The target is a probable nuclease-like protein from Hyphomicrobiales.

Target sequence: MRRKALPALFAALAIVHDSAGAADYSGRARVIDGDTISIRNQRIRIAAIDACERDQTGLKDGKLWRCGVAARSYLGKMIDGQHVRCDTIDQDQYRRLVGQCFIGDVDIGLAMVKAGLAEAMLRYLPATHSISEVEYGQAESRAREGGFGMWSAEIESPHEYRRSKPSRIP

Starting antibody Fv, with each chain numbered sequentially: VH: EVQLVQSGAEVKKPGSSVKVSCKASGGSISDDPISWVRQAPGQGLEWMGVIFSSKGYKNYAQKFQGRVTITADESTSTAYMELSSLRSEDTAVYYCAREGNKSGRLDSWGQGTLVTVSS VL: NFMLTQPHSVSESPGKTVTISCTRSSGSIGSDPVQWYQQRPGSAPTTVIYENSKRPSGVPDRFSGSIDSSSNSASLTISGLKTEDEADYYCQSLDKSVNSLVFGGGTKLTVL

Folding the sequences together gives this model.
Amino acid sequence: MRRKALPALFAALAIVHDSAGAADYSGRARVIDGDTISIRNQRIRIAAIDACERDQTGLKDGKLWRCGVAARSYLGKMIDGQHVRCDTIDQDQYRRLVGQCFIGDVDIGLAMVKAGLAEAMLRYLPATHSISEVEYGQAESRAREGGFGMWSAEIESPHEYRRSKPSRIP
Amino acid sequence: EVQLVQSGAEVKKPGSSVKVSCKASGGSISDDPISWVRQAPGQGLEWMGVIFSSKGYKNYAQKFQGRVTITADESTSTAYMELSSLRSEDTAVYYCAREGNKSGRLDSWGQGTLVTVSS
Amino acid sequence: NFMLTQPHSVSESPGKTVTISCTRSSGSIGSDPVQWYQQRPGSAPTTVIYENSKRPSGVPDRFSGSIDSSSNSASLTISGLKTEDEADYYCQSLDKSVNSLVFGGGTKLTVL
């Protein structure tokens, strides 16, 4: 079920309070995989990205490359010892929170895309999200052009990899 | 490899509704976006809408807003498309199809369901 | 909101080359990757080109795709035409402004 978050923009007719999506989860994070972290035992999927699955591999220059390990490692190096703040943009009582996560002003999801360790994926976010498709699209294009991470590897997209393993439970 | 199997052909009267099913085998209906596309006899492909149930996401083509409802039942791994207030112009083959990438490629298609609307 | 326009029909002899155009009415053809589908009578469509120029496994390399920014169009080119290529062909793109898939009107290819 999609949560409707109403904008906090004050219109002349009505002030609408966003009853969700403003929850701020801050603290020392633990990395689960390349697009999932835990803060104070709350799992948070990093919004707008799709990273390699934990056990996903491919070939880089003809050699085995562990994409999922690389993505998780890069994320871990970025957030190790750091205070992470996540702004939630979607929530389901049976699912993880989805949030845009930061260290200071650094957008963690965007950093993953810039490094070529995640694809940009905004299409299915709630219509009220404020994450820039232009910024994420440009970051992915530069990573593709530079051959960073997965963009110089022979590897399935994370989406295709998940489809090839139907016995996995999310 | 997920396969999409649709319900059988239907004959409907004008003003009624039809509900076409699309069952995923070899995977879950909720794991990928499922689009519905129709094709009237001798005509082109026309996108109707999409559901991505694990994300709680739906979207409908403007032409069908108010007449189409797309749903999914995860326990039976089945998506449904319901079209109401049927007219003869709604006679078509209705396909379900699975999106294969973020660019909207449809890479797994059901076999199609002929819906005939006649008096 | 944009439309994709294709010729209604094209024809060509076996062994020759045909090009089917797909012209985008507004916004750049390069903004949203183009897919091409082949549909034989009585069958569901199948992908022959995706993301402008890529071929799925099993599609012969005589099928190729391209885009041209000057004419704001995509093209499907089929060389070495065979009689089994006789089918309807559709281009498709994503309209991000309404998050909807857009199909071209379709082109009937006749191989004489």

All structures and effects on binding described here come from a prediction model, and none is measured in a laboratory.

## Round 1: heavy-chain S54D and G100Q

The starting design is our first reference. Heavy-chain Ser54 has no lasting target contact, and Gly100 only grazes target His159, Glu160 and Arg163. Together, S54D and G100Q are predicted to stabilize the complex, and this variant becomes the reference.

The Asp54 backbone hydrogen-bonds to target Arg45, although its charge sits near target Glu53, and Gln100 hydrogen-bonds to target Arg163. The pose also shifts, and heavy-chain Lys55 gains a salt bridge to target Asp35. These polar links may explain the gain, but we cannot credit either mutation alone.

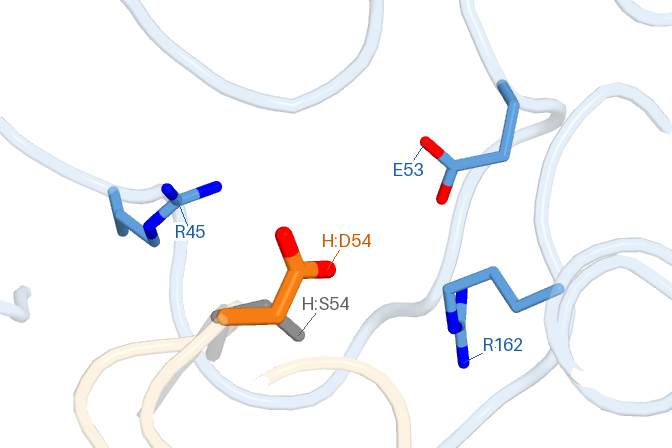
Heavy-chain S54D, with the old binder laid onto the new pose, shows the old side chain in gray, the new in orange, and target Arg45, Glu53 and Arg162 in blue. Here and below, any dashes link polar atoms that lie close in one sampled model; the description keeps to bonds found in a majority of the models.

## Round 2: heavy-chain E99L

Heavy-chain Glu99, in CDR-H3, forms a salt bridge with target Arg123 and both hydrogen-bonds to and rests against target Tyr124. E99L is far inferior by the score, so glutamate stays.

No reliable pose emerges. Leucine can make neither polar interaction, which probably explains the loss.

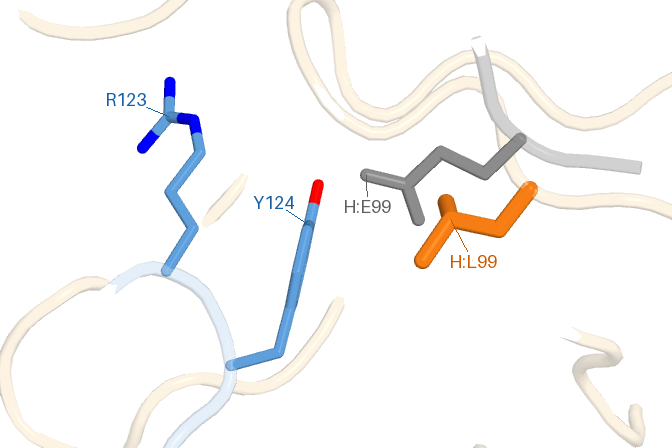
Heavy-chain E99L is shown with target Arg123 and Tyr124.

## Round 3: heavy-chain G56H

In CDR-H2, heavy-chain Gly56 just brushes target Val98. Histidine here is predicted to destabilize the complex greatly, and the reference stands.

The variant cannot be placed with confidence. Perhaps the ring has no room, or the loop needs a backbone shape that glycine adopts easily.

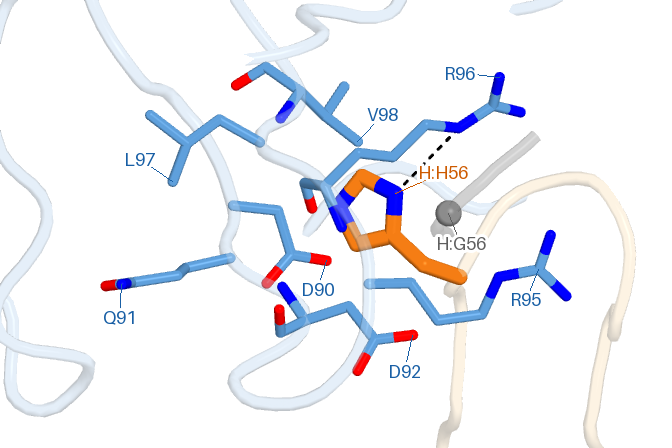
Heavy-chain G56H appears beside target residues including Asp90, Asp92 and Val98.

## Round 4: heavy-chain D32F

Heavy-chain Asp32, in CDR-H1, hydrogen-bonds to target His159 and lies against target Arg163 in a salt bridge. By the score, D32F is far inferior, and we leave it behind.

Its binding geometry is uncertain, but phenylalanine removes a negative charge that likely suits this basic helix of the target.

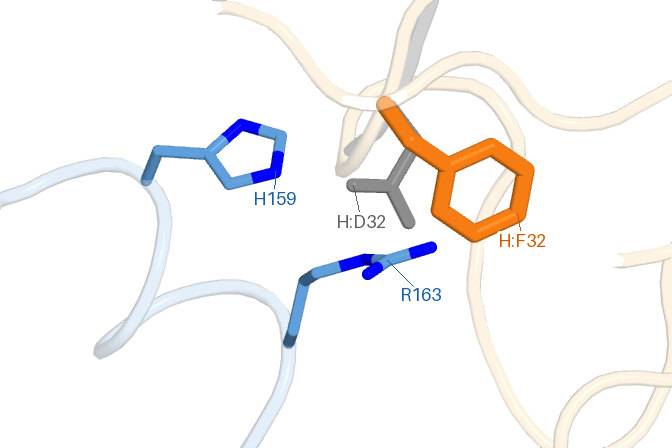
Heavy-chain D32F is laid onto the earlier pose, beside target His159 and Arg163.

## Round 5: heavy-chain K102I

Heavy-chain Lys102, in CDR-H3, hydrogen-bonds to the backbone of target Ala120 and leans on target Arg123. K102I is predicted to destabilize the complex and is not kept.

Ile102 contacts target Arg123 and His159, with a hydrogen bond from its backbone to Arg123. The pose moves, and heavy-chain Pro33 and Val50 lose target Tyr124. The lysine's amine may help hold the antibody in position.

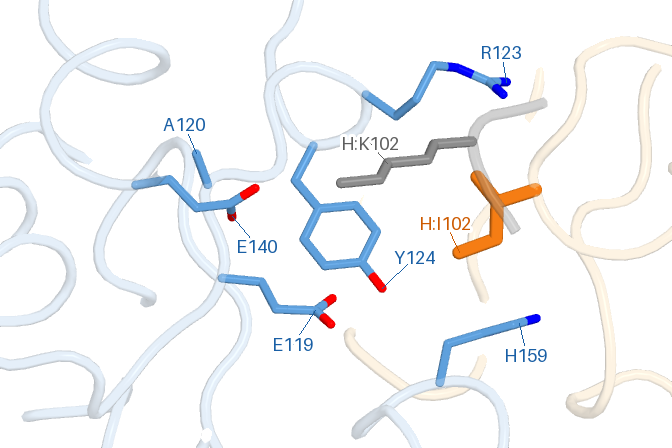
Heavy-chain K102I is drawn with target residues including Ala120, Arg123 and His159.

## Round 6: heavy-chain N101Y

Next door, heavy-chain Asn101 uses its backbone to hydrogen-bond to target His159. N101Y is far superior by the score and gives us a new reference.

Tyr101 hydrogen-bonds to target Asp50 and packs against target Met121 and His159. Heavy-chain Asp31 and Phe52 also gain contacts with His159, while the hydrogen bonds from heavy-chain Asp54 and Gln100 seen in round 1 disappear. Tyrosine probably fits because its ring covers nonpolar surface while its hydroxyl reaches a carboxylate.

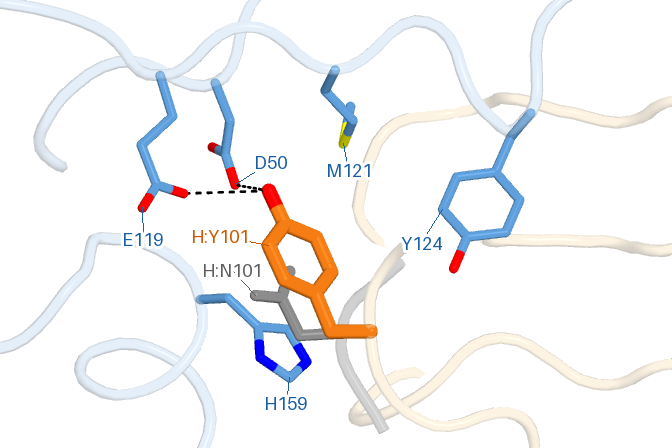
Heavy-chain N101Y sits among target residues including Asp50, Met121 and His159.

## Round 7: heavy-chain K55W and K58E

In CDR-H2, heavy-chain Lys55 forms salt bridges with target Asp35 and Asp50, while heavy-chain Lys58 hydrogen-bonds to the backbone of target Gln91. K55W with K58E is predicted to destabilize the complex severely, so both lysines remain.

There is no dependable pose to inspect. Removing positive charge beside acidic target residues is a plausible cause, though each mutation's share is unknown.

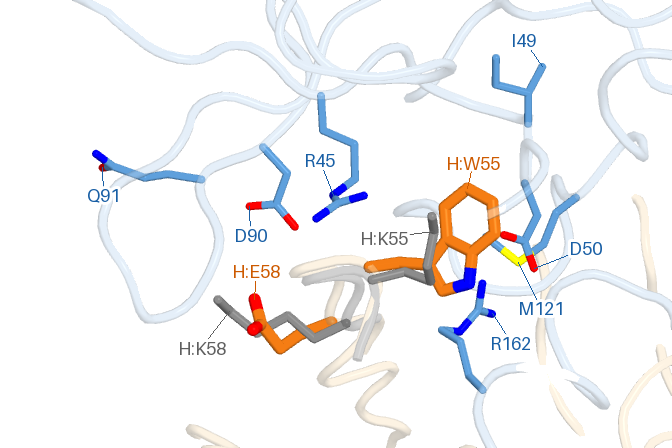
Heavy-chain K55W and K58E are laid onto the earlier pose, near target Asp50, Asp90 and Gln91.

## Round 8: heavy-chain F52Y and E99D

Heavy-chain Phe52, in CDR-H2, nestles against target Met121, Tyr124 and His159, and heavy-chain Glu99 holds target Arg123 and Tyr124. The combination of F52Y and E99D is inferior by the score, and neither carries forward.

Tyr52 adds hydrogen bonds to target His159 and Arg162. Asp99 keeps the salt bridge but loses target Tyr124. Its shorter reach may be the cost, although this pair does not isolate it.

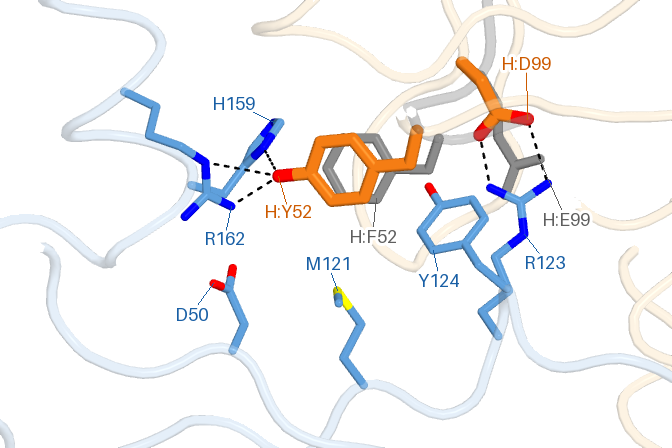
Heavy-chain F52Y and E99D appear with target residues including Arg123, Tyr124, His159 and Arg162.

## Round 9: heavy-chain K58D

Now heavy-chain Lys58, hydrogen-bonded to the backbone of target Gln91, changes alone. K58D is predicted to destabilize the complex strongly, leaving the reference unchanged.

The pose is unresolved. Repulsion from target Asp90 and Asp92 would fit both this result and the glutamate in round 7.

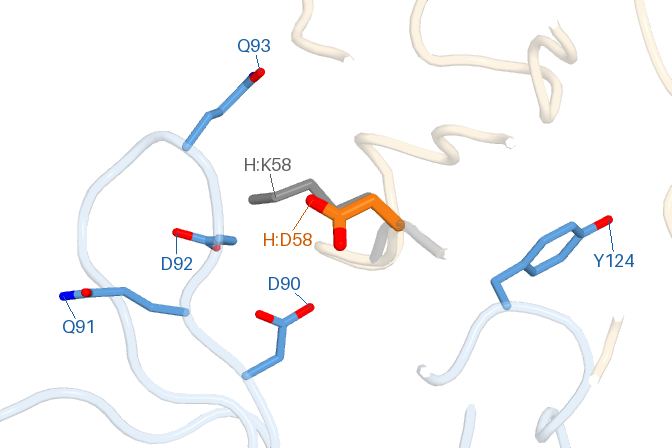
Heavy-chain K58D is laid onto the earlier pose, near target Asp90, Gln91 and Asp92.

## Round 10: heavy-chain V50E

Heavy-chain Val50, in CDR-H2, rests on target Tyr124. V50E comes out far inferior by the score, so valine stays.

Glu50 still touches Tyr124 and even gains a salt bridge to target Arg123, while heavy-chain Asp31, Phe52 and Asp54 lose packing elsewhere. Burying a carboxylate near heavy-chain Glu99 may cost more than the bridge repays.

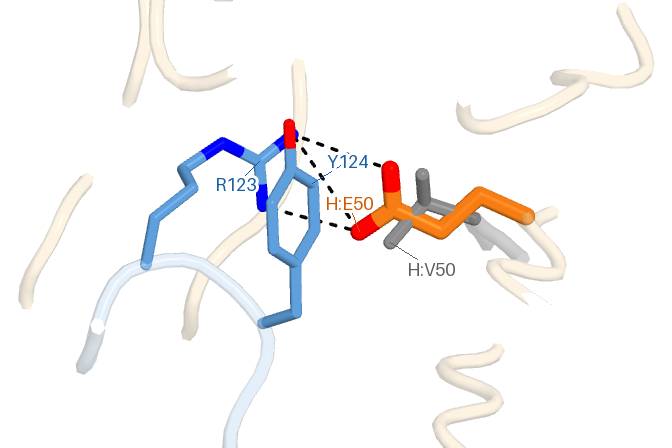
Heavy-chain V50E is shown beside target Arg123 and Tyr124.

## Round 11: heavy-chain K102R and R105N

Heavy-chain Lys102 now has hydrogen bonds with target Ala120 and Tyr124 and lies against target Met121. Heavy-chain Arg105 makes no persistent target contact. K102R plus R105N is predicted to destabilize the complex greatly and is dropped.

Arg102 pairs with target Glu140 but approaches the positive target Arg144, while Asn105 stays unengaged. Heavy-chain Tyr101 loses its hydrogen bond to target Asp50. Either mutation could be disturbing CDR-H3.

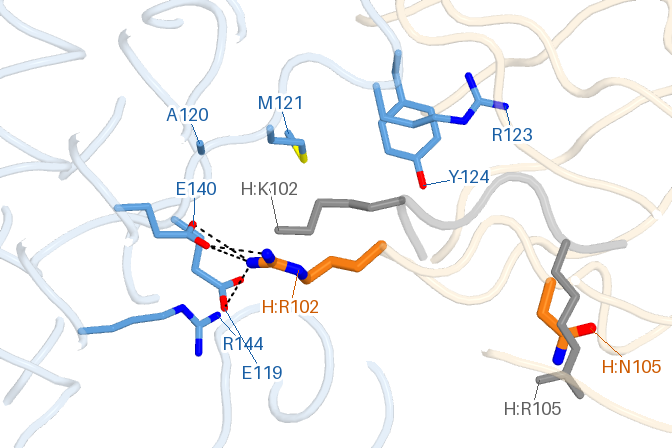
Heavy-chain K102R and R105N are drawn with target residues including Ala120, Glu140 and Arg144.

## Round 12: heavy-chain Q100V

Heavy-chain Gln100 only skims target Tyr124 in the reference. Q100V is predicted to stabilize the complex, and we carry it forward.

Valine hardly touches Tyr124 either, so its own contacts do not explain the gain. Elsewhere, heavy-chain Tyr101 settles against Tyr124 and heavy-chain Lys58 forms a salt bridge with target Asp90, although heavy-chain Asp32 loses its hydrogen bond to target His159. The branched valine may act by shaping the loop.

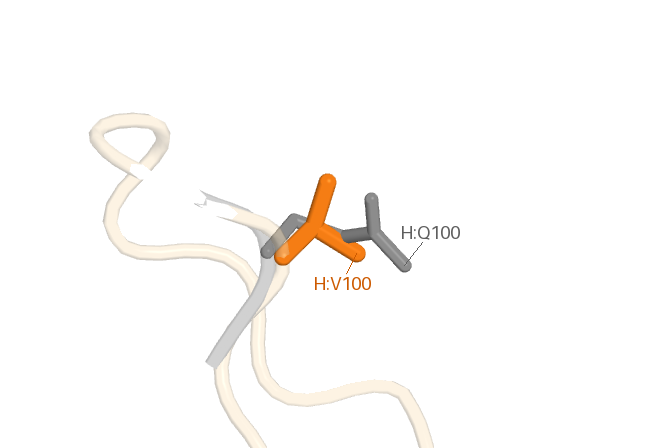
Heavy-chain Q100V is shown with no target residue close enough to draw.

## Round 13: heavy-chain Y57F and K102Y

Heavy-chain Tyr57 lies against target Val98, Met121, Tyr124 and Leu125. Heavy-chain Lys102 has by now added a salt bridge to target Glu119. With Y57F and K102Y, the design is far inferior by the score, and the reference holds.

No trustworthy pose results. Losing the lysine's charge and hydrogen bonding would fit round 5, but the missing Tyr57 hydroxyl could also matter.

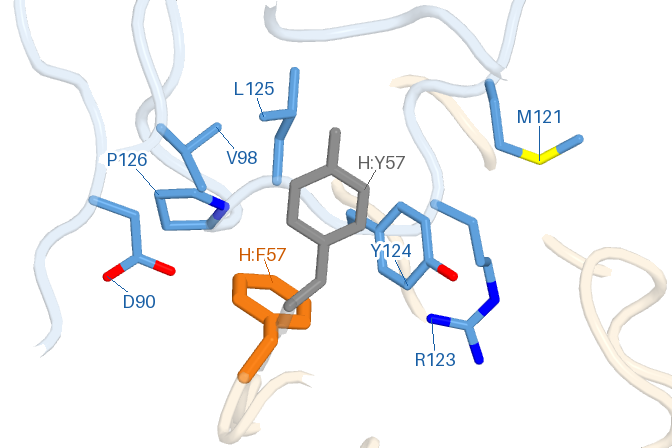
Heavy-chain Y57F appears among target residues including Val98, Met121, Tyr124 and Leu125.

## Round 14: heavy-chain F52L

We return to heavy-chain Phe52, which touches target Met121, Tyr124 and His159. F52L is about level by the score, so the reference keeps phenylalanine.

Leu52 retains only the Tyr124 contact. This suggests that hydrophobic packing there matters more than an aromatic ring.

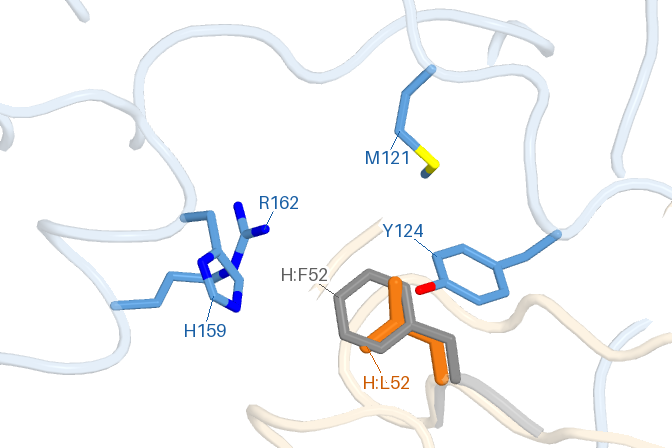
Heavy-chain F52L is shown with target Met121, Tyr124, His159 and Arg162.

## Round 15: heavy-chain Y101R

Heavy-chain Tyr101 hydrogen-bonds to target Asp50 and fits against target Met121, Tyr124 and His159. Y101R is predicted to destabilize the complex severely and is not adopted.

The model finds no convincing placement. Arginine could in principle pair with Asp50, but it probably cannot replace the ring's packing.

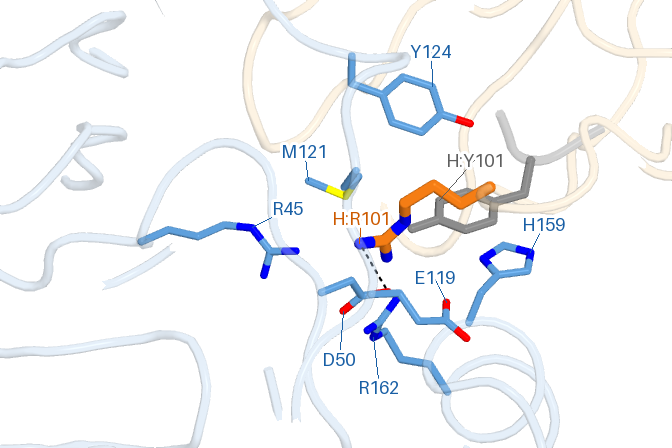
Heavy-chain Y101R is drawn with target residues including Asp50, Met121, Tyr124 and His159.

## What the predictions favor

The best design overall comes from round 12. It differs from the start by heavy-chain S54D, G100V and N101Y, and is far superior to it by the score.

Final sequence: VH: EVQLVQSGAEVKKPGSSVKVSCKASGGSISDDPISWVRQAPGQGLEWMGVIFSDKGYKNYAQKFQGRVTITADESTSTAYMELSSLRSEDTAVYYCAREVYKSGRLDSWGQGTLVTVSS VL: NFMLTQPHSVSESPGKTVTISCTRSSGSIGSDPVQWYQQRPGSAPTTVIYENSKRPSGVPDRFSGSIDSSSNSASLTISGLKTEDEADYYCQSLDKSVNSLVFGGGTKLTVL

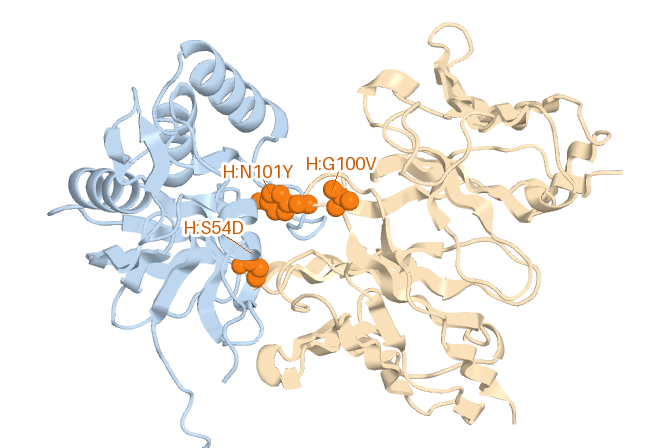
The whole final complex shows the target in pale blue, the binder in pale orange, and side chains that differ from the start as orange spheres.

The predictions favor hydrophobic packing around target Met121 and Tyr124. Heavy-chain Tyr101 is the clearest case, combining a ring with a hydroxyl that reaches target Asp50. Heavy-chain Pro33, Val50 and Tyr57 add to this patch, and position 52 accepts phenylalanine or leucine. Valine is preferred to glutamine at heavy-chain position 100, apparently for indirect reasons.

Around that patch, they favor matched charges. Heavy-chain Asp32, Asp54 and Glu99 meet target Arg163, Arg162 and Arg123, respectively. Heavy-chain Lys55 faces target Asp35 and Asp50, Lys58 faces target Asp90, and Lys102 faces target Glu119. Light-chain Leu94 and Asn99 also contact target Arg123, though no round tests them.

On the heavy chain, the predictions argue against hydrophobic replacements at 32, 99 and 102, acids at 50 and 58, histidine in place of Gly56, and arginine at 101. Even a new salt bridge can accompany weaker predicted binding when the surrounding packing is lost.